Client: My nanobody covers a mostly helical surface of a LysR family transcriptional regulator from Trinickia terrae, along with a loop near the start of that chain.

The target sequence is: MTSTGCTPTVQLKIKLGPHALIGPGKIALLEAIQATGSISAASRATTMSYRKTRDLLEALNATFNAPVVMATKGGSKYGGTTLTPLGEMLVERYRDIEAASNRAAESALSDLLSSFISQASSD

The starting nanobody is: QVQLVESGGGLVQSGDSLRLSCTASGRTSGITYMGWYRQAPGKRRELVADIIGDSDPAYADSVKGRFTISRDNTKDTVYLQMNSLKPEDTAVYYCNAFDSGRDRLYWGKGTQVTVSS

Folding the sequences together gives this model.
């Protein structure tokens, strides 16, 4: 049985400056916080340690010198965490850029996949 | 690259049981986490239960003792057994999965569960 996940894609690291790198791990963490409503549930969802989760959030805050998450009140029995407007914008723009990049790269990715398959079968 | 399909939703009466399933297809070898979330009209999506691998479940307080999550390692399928259903359990139930190889969460389209009195 062969895997059905054969569509090649690009995975992006966006560099805004020498110390401003935004990659898929940081974005996935923000998405998980948005979905779960807490940092600890997001840590579980992304299978990252709580320490790594905190380190990634601190790195994002430092990159923009502004918080990417904020505490929630009112609507939640236990309190929680959600994204700031900056955090929301980062997720949205990252996924927009990712989608556009994958669309632009379709032909080249297909060529690379064909080369890969050809080499894998040359025993 | 991963597609998630939920099934098992429906209309039931208070006190009834229902079993949801969610099957992942596509590039599933990197999936390390699967979970169930729910969203009632006008409310935020909330975690119901999740599982890391096939042996590390966790539950929201509101469902502990009534719901059980389990995962079939061989079929990339997660189940939610929902017992003693209440009207407040009425929601669209969504499955998600995390692919650690791609650092990507995937979501299903959801299945409606309606619990009438």
């Amino acid at each position: 049985m062969t895997s059905t996940g054969c569509t090649p894609t690009v995975q992006l690291k966006i560099k805004l400056g020498p110390h401003a790198l935004i990659g898929p791990g940081k974005i996935a963490l923000l998405e998980a916080i948005q979905a779960t409503g807490s940092i600890s549930a997001a840590s579980r969802a992304t299978t990252m340690s709580y320490r790594k989760t905190r380190d990634l959030l601190e790195a994002l805050n430092a990159t923009f010198n502004a918080p990417v998450v904020m505490a929630t009140k009112g609507g939640s029995k236990y309190g929680g965490t959600t994204l700031t407007p900056l955090g929301e914008m980062l997720v949205e723009r990252y996924r927009d850029i990712e989608a556009a990049s994958n669309r632009a790269a379709e032909s080249a990715l297909s060529d690379l996949l064909s080369s890969f398959i050809s080499q894998a079968s040359s025993d | 690259q991963v597609q998630l399909v939920e099934s098992g939703g429906g209309l039931v009466q208070s006190g009834d049981s229902l079993r949801l399933s969610c099957t992942a297809s596509g590039r599933t070898s990197g999936i390390t986490y699967m979970g169930w979330y729910r969203q009632a009209p006008g409310k935020r999506r909330e975690l119901v239960a999740d599982i890391i691998g096939d042996s590390d479940p966790a539950y929201a307080d509101s469902v502990k003792g009534r719901f059980t999550i389990s995962r079939d390692n061989t079929k990339d399928t997660v189940y939610l057994q929902m017992n003693s259903l209440k009207p407040e359990d009425t929601a669209v139930y969504y499955c998600n999965a995390f692919d650690s190889g791609r650092d990507r969460l995937y979501w299903g389209k959801g299945t409606q569960v309606t619990v009438s009195s």

Consultant: The structures and binding effects here are all inferred by computation, not observed. Numbering is sequential along each chain, with no antibody scheme. Every mutation is in the nanobody, and each mutant is compared with the running best, initially your starting design.

Client: Does F98L, in CDR3, leave binding intact?

Consultant: No, it is predicted to impair binding severely. F98 rests against the target's A45 and T46, and with leucine no reliable bound arrangement emerges. Those small side chains probably leave room that a broad ring fills better.

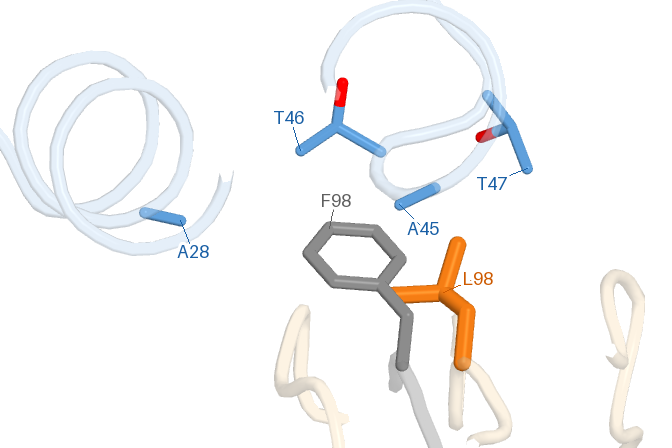
F98L beside target A28, A45, T46 and T47, with the old side chain gray, the new one orange and target residues blue. These views use one predicted model apiece and draw its polar contacts as dashes; a bond that most other predictions lack is treated as absent in the text.

Client: Does L105V, also in CDR3, improve binding, or is it a liability?

Consultant: It's a major predicted liability. L105 lies against the target's A32, while the valine mutant cannot be placed with confidence. Valine is shorter and may fail to reach that helix.

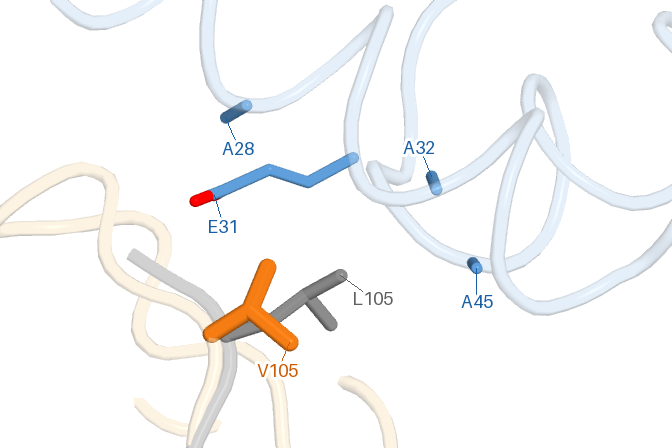
L105V laid onto the earlier design's pose, near target A28, E31, A32 and A45.

Client: Does A58S, in CDR2, sacrifice binding strength?

Consultant: No, predicted strength improves. Alanine only grazes the target's R44, whereas serine sits against it, perhaps because a hydroxyl suits that polar neighbour. Elsewhere, F98 gains contact with target A28 and L105 eases away from target A32. This mutant becomes the running best.

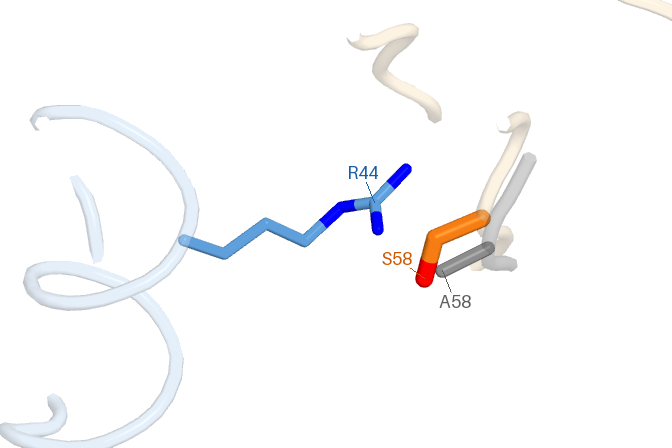
A58S beside target R44.

Client: Is Y33L, in CDR1, expected to keep, gain or lose binding?

Consultant: It is likely to lose binding. Y33 lies against the target's R44 and A45. The mutant docks differently, with leucine meeting target Y50, R51 and R54, which suggests that tyrosine helps hold the original orientation.

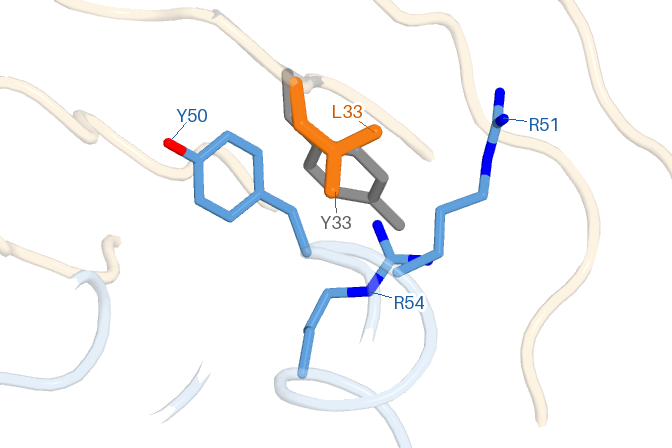
Y33L near target Y50, R51 and R54, with the old binder laid onto the new pose.

Client: If Y33D were adopted, would it be worth keeping?

Consultant: No, predicted binding declines sharply, and no convincing complex forms. An acid near the target's R44 sounds attractive, but aspartate is short and probably cannot replace the ring's packing against R44 and A45.

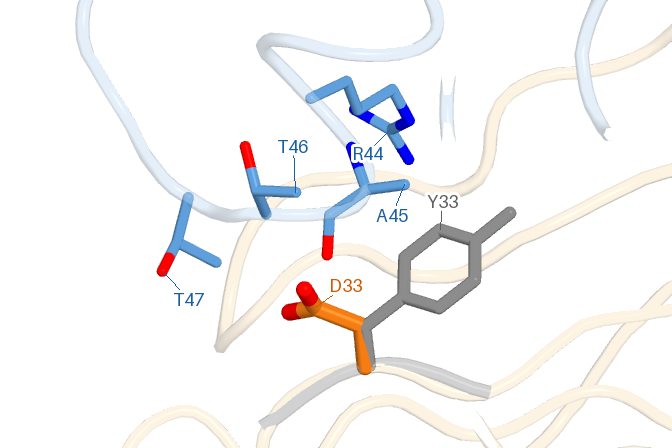
Y33D laid onto the earlier design's pose, near target R44, A45, T46 and T47.

Client: Is I51T with I52V, in CDR2, a stronger binder than the running best, or a weaker one?

Consultant: A much weaker one in the prediction, with no dependable docking. I52 presses on the target's R44, while I51 only brushes it. Valine may trim useful packing, or threonine may unsettle the loop's support; the pair doesn't tell us which.

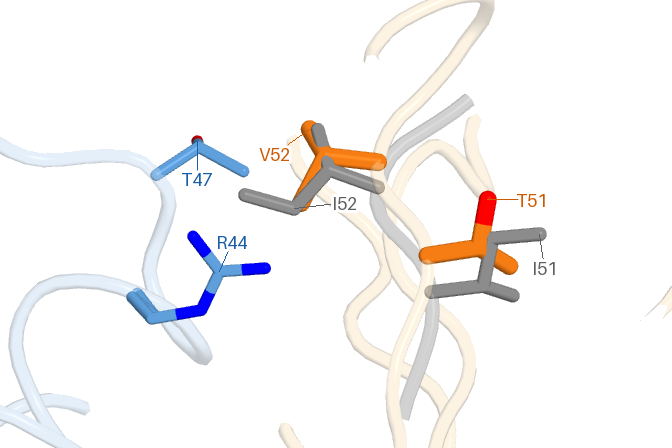
I51T and I52V near target R44 and T47.

Client: Does R27S in CDR1, together with P57Q in CDR2, leave binding intact?

Consultant: Yes, predicted binding is essentially untouched. Position 27 trades packing on the target's C6 for a hydrogen bond to the backbone of target G5, and position 57 skims target R44 either way. I52 also gains contact with target T47, and S58 hydrogen-bonds to R44. These bring no net advantage, so the running best stays.

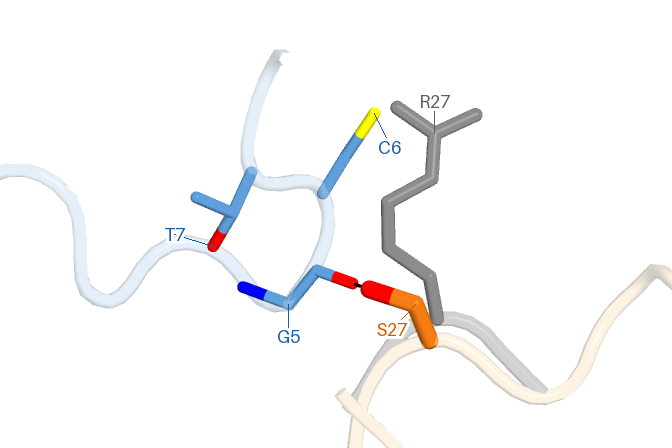
R27S beside target G5, C6 and T7.

Client: Does I51E in CDR2, with R102L in CDR3, improve binding, or is it a liability?

Consultant: It's a predicted liability, and the docking becomes uncertain. R102 hydrogen-bonds to the target's T9 and makes a backbone hydrogen bond with target Q11. Leucine has no polar side chain to offer, while glutamate puts charge at a hydrophobic position that hardly meets the target. Either could be responsible.

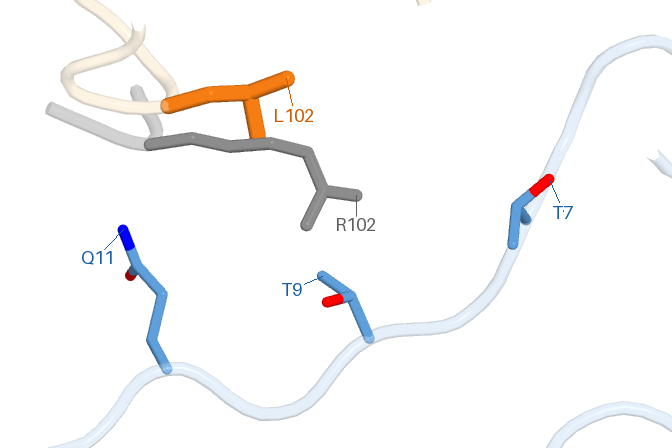
R102L near target T7, T9 and Q11.

Client: Does R102H sacrifice binding strength?

Consultant: No, predicted strength is preserved. Histidine loses the hydrogen bond to the target's T9 but keeps the backbone bond with target Q11, so the T9 bond appears dispensable. With nothing gained, the running best keeps arginine.

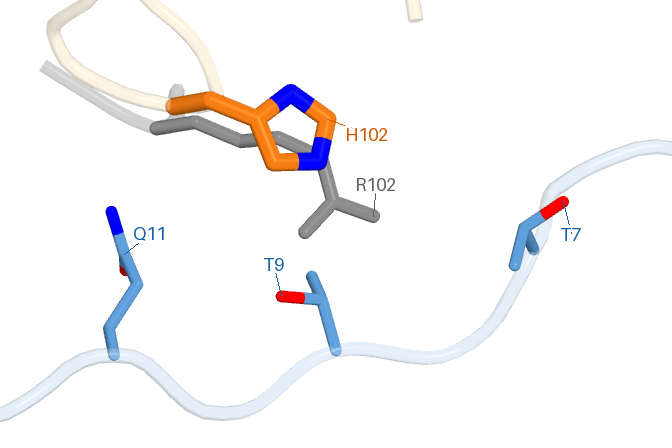
R102H near target T7, T9 and Q11.

Client: Is D50E with D56L, in CDR2, expected to keep, gain or lose binding?

Consultant: It is likely to lose a great deal. Both aspartates form salt bridges with the target's R44; D50 also packs against it, and D56 adds a backbone hydrogen bond. The mutant finds no trustworthy fit. Leucine removes a charge and glutamate lengthens the other side chain, so either could disrupt the pairing.

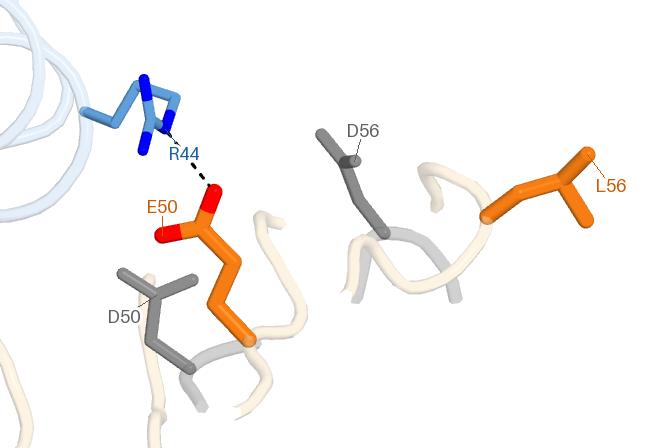
D50E and D56L beside target R44.

Client: If L105F were adopted, would it be worth keeping?

Consultant: Yes, predicted binding improves greatly. In the running best, leucine only skirts the target's E31, A32 and A35. Phenylalanine settles against target E31, A32, A45 and T46, apparently filling space that leucine leaves open, which also fits valine's poor result. Nearby, D103 gains a backbone hydrogen bond with target R95, while R104 stops packing on it. The running best now carries A58S and L105F.

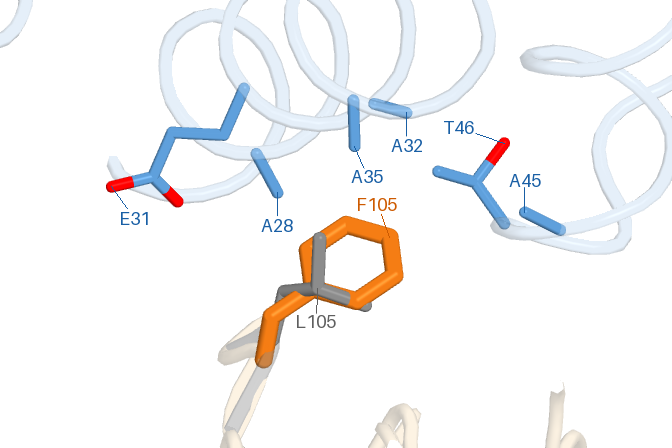
L105F among target A28, E31, A32, A35, A45 and T46.

Client: Is G101F with D103K, in CDR3, a stronger binder than the running best, or a weaker one?

Consultant: A stronger one, as modelled. G101 hardly reaches the target's Q11, whereas F101 makes a backbone hydrogen bond with it. K103 keeps aspartate's packing on target P24 and backbone bond with target R95, but leaves target G25. R102 swaps its Q11 bond for one to the backbone of target T7, while D50 and F105 lose packing on target R44 and T46, respectively. The loop may sit more favorably, though neither mutation can take the credit alone. Both join the running best.

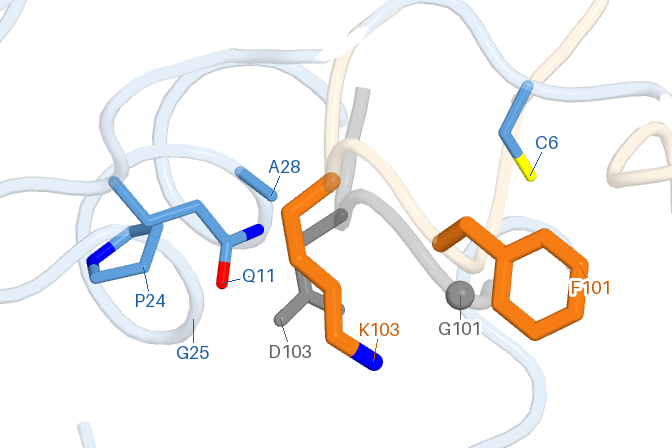
G101F and D103K near target C6, Q11, P24, G25 and A28.

Client: Does F98W leave binding intact?

Consultant: No, it is predicted to impair binding severely. Tryptophan touches the target's A28 and T46 just as phenylalanine does, so the contacts don't explain the drop. Since leucine also fares badly, the site may need a ring of just this size and shape.

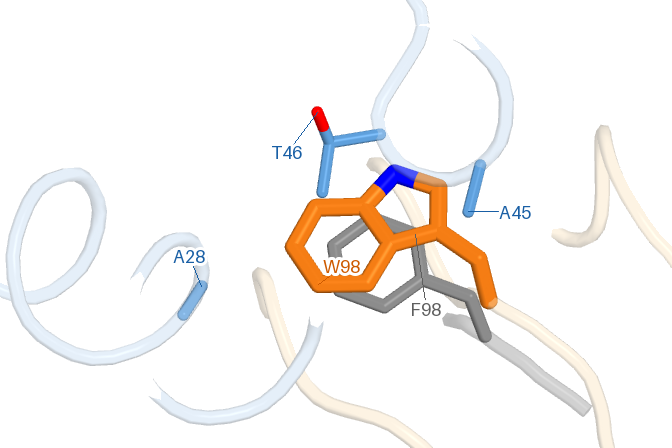
F98W beside target A28, A45 and T46.

Client: Does R27G with F105Y improve binding, or is it a liability?

Consultant: It's a large predicted liability. R27 now packs on the target's C6 and T7 and hydrogen-bonds to T7, whereas glycine just brushes target G5. Tyrosine keeps the ring's contacts with target E31, A32 and A45, adding a hydrogen bond to the A45 backbone. Y33, I52 and R102 also gain contacts, with target R44, T47 and Q11 respectively. Glycine may loosen CDR1, or the hydroxyl may be costly to bury; the two can't be separated here.

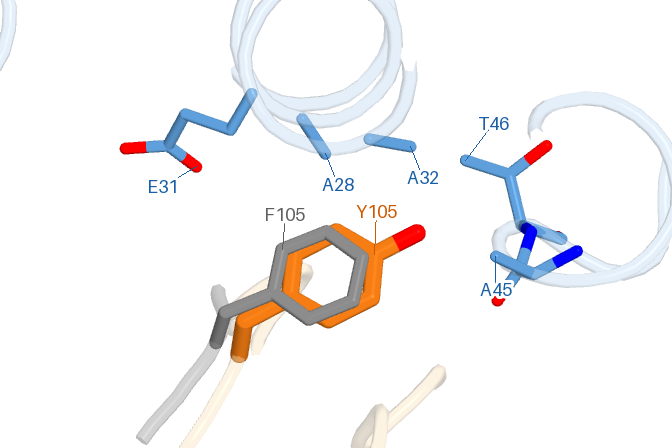
F105Y among target A28, E31, A32, A45 and T46.

Client: Does I51P with D56S sacrifice binding strength?

Consultant: Yes, much of the predicted strength goes, and no credible complex remains. Serine cannot replace D56's salt bridge with the target's R44. I51 has little direct contact, but proline there could distort the backbone between D50 and I52, which both engage R44.

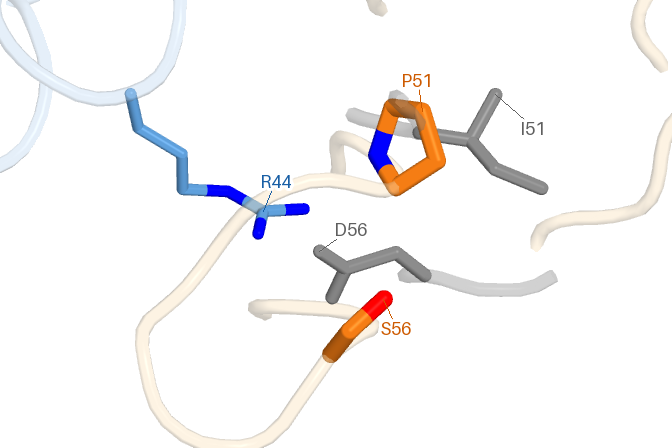
I51P and D56S laid onto the earlier design's pose, near target R44.

Client: Is I51V with D56V expected to keep, gain or lose binding?

Consultant: It is likely to lose binding. Neither valine holds a consistent contact with the target, so D56's salt bridge and backbone bond with target R44 disappear, as does S58's packing there. Because I51V is conservative, the missing acid is the likelier cause, though that is an inference.

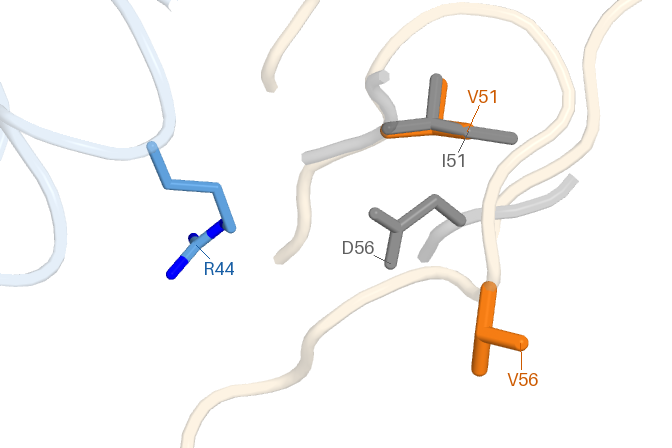
I51V and D56V near target R44.

Client: If I52E were adopted, would it be worth keeping?

Consultant: No, predicted binding declines. Glutamate keeps isoleucine's packing against the target's R44 and adds a salt bridge, but S58 loses its contact there. With D50 and D56 already paired to that arginine, another acid may crowd like charges together.

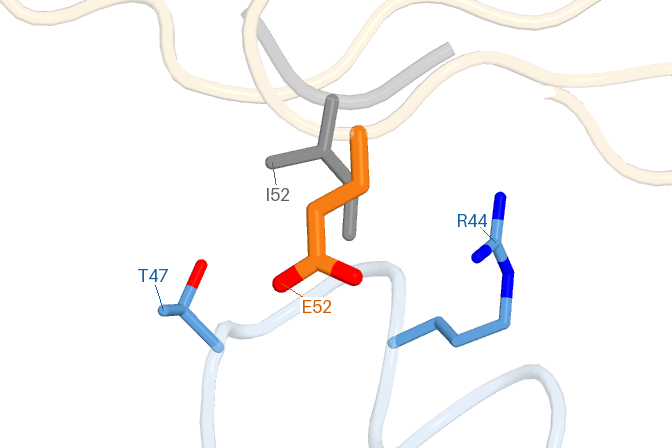
I52E beside target R44 and T47.

Client: Which design comes out best overall?

Consultant: The one carrying A58S, G101F, D103K and L105F. It is predicted to bind far better than the start, with a confidently modelled interface.

Its sequence is: QVQLVESGGGLVQSGDSLRLSCTASGRTSGITYMGWYRQAPGKRRELVADIIGDSDPSYADSVKGRFTISRDNTKDTVYLQMNSLKPEDTAVYYCNAFDSFRKRFYWGKGTQVTVSS

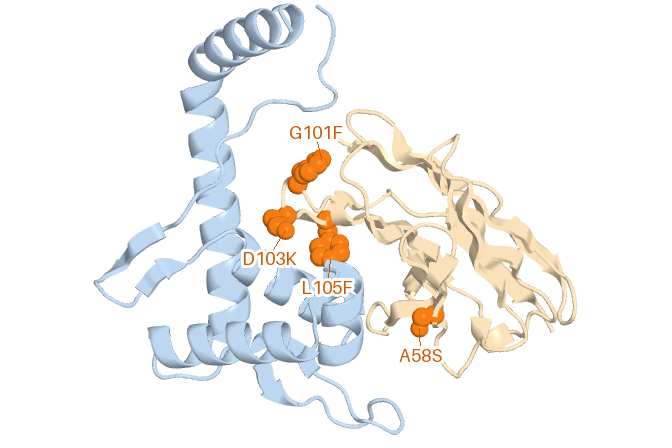
The whole final complex, with the target pale blue, the binder pale orange and side chains that differ from the start as orange spheres.

Client: What does this target want from a binder?

Consultant: The predictions favor surrounding the target's R44 with aspartates at binder positions 50 and 56, hydrophobic isoleucine at 52 and serine at 58. The case for the aspartates, and for keeping I51, rests on paired mutations.

They also favor aromatic rings against the target's small helical residues: Y33 on A45, F98 on A28 and T46, and F105 on E31, A32 and A45. Framework residues Y37, L47 and W107 cover target A35 and T36, and R104 pairs with target E98, though none of these four is varied.

Along the target's N-terminal loop, histidine can stand in for the binder's R102, and R27S with P57Q is tolerated, both in an earlier design. F101 and K103 are favored together, making backbone hydrogen bonds with target Q11 and R95.

The predictions argue against smaller side chains at binder positions 33, 98 and 105, tryptophan at 98, an extra acid at 52, and R27G combined with F105Y. An added salt bridge or hydrogen bond does not by itself make a better predicted binder; the fit of the side chain appears to matter more.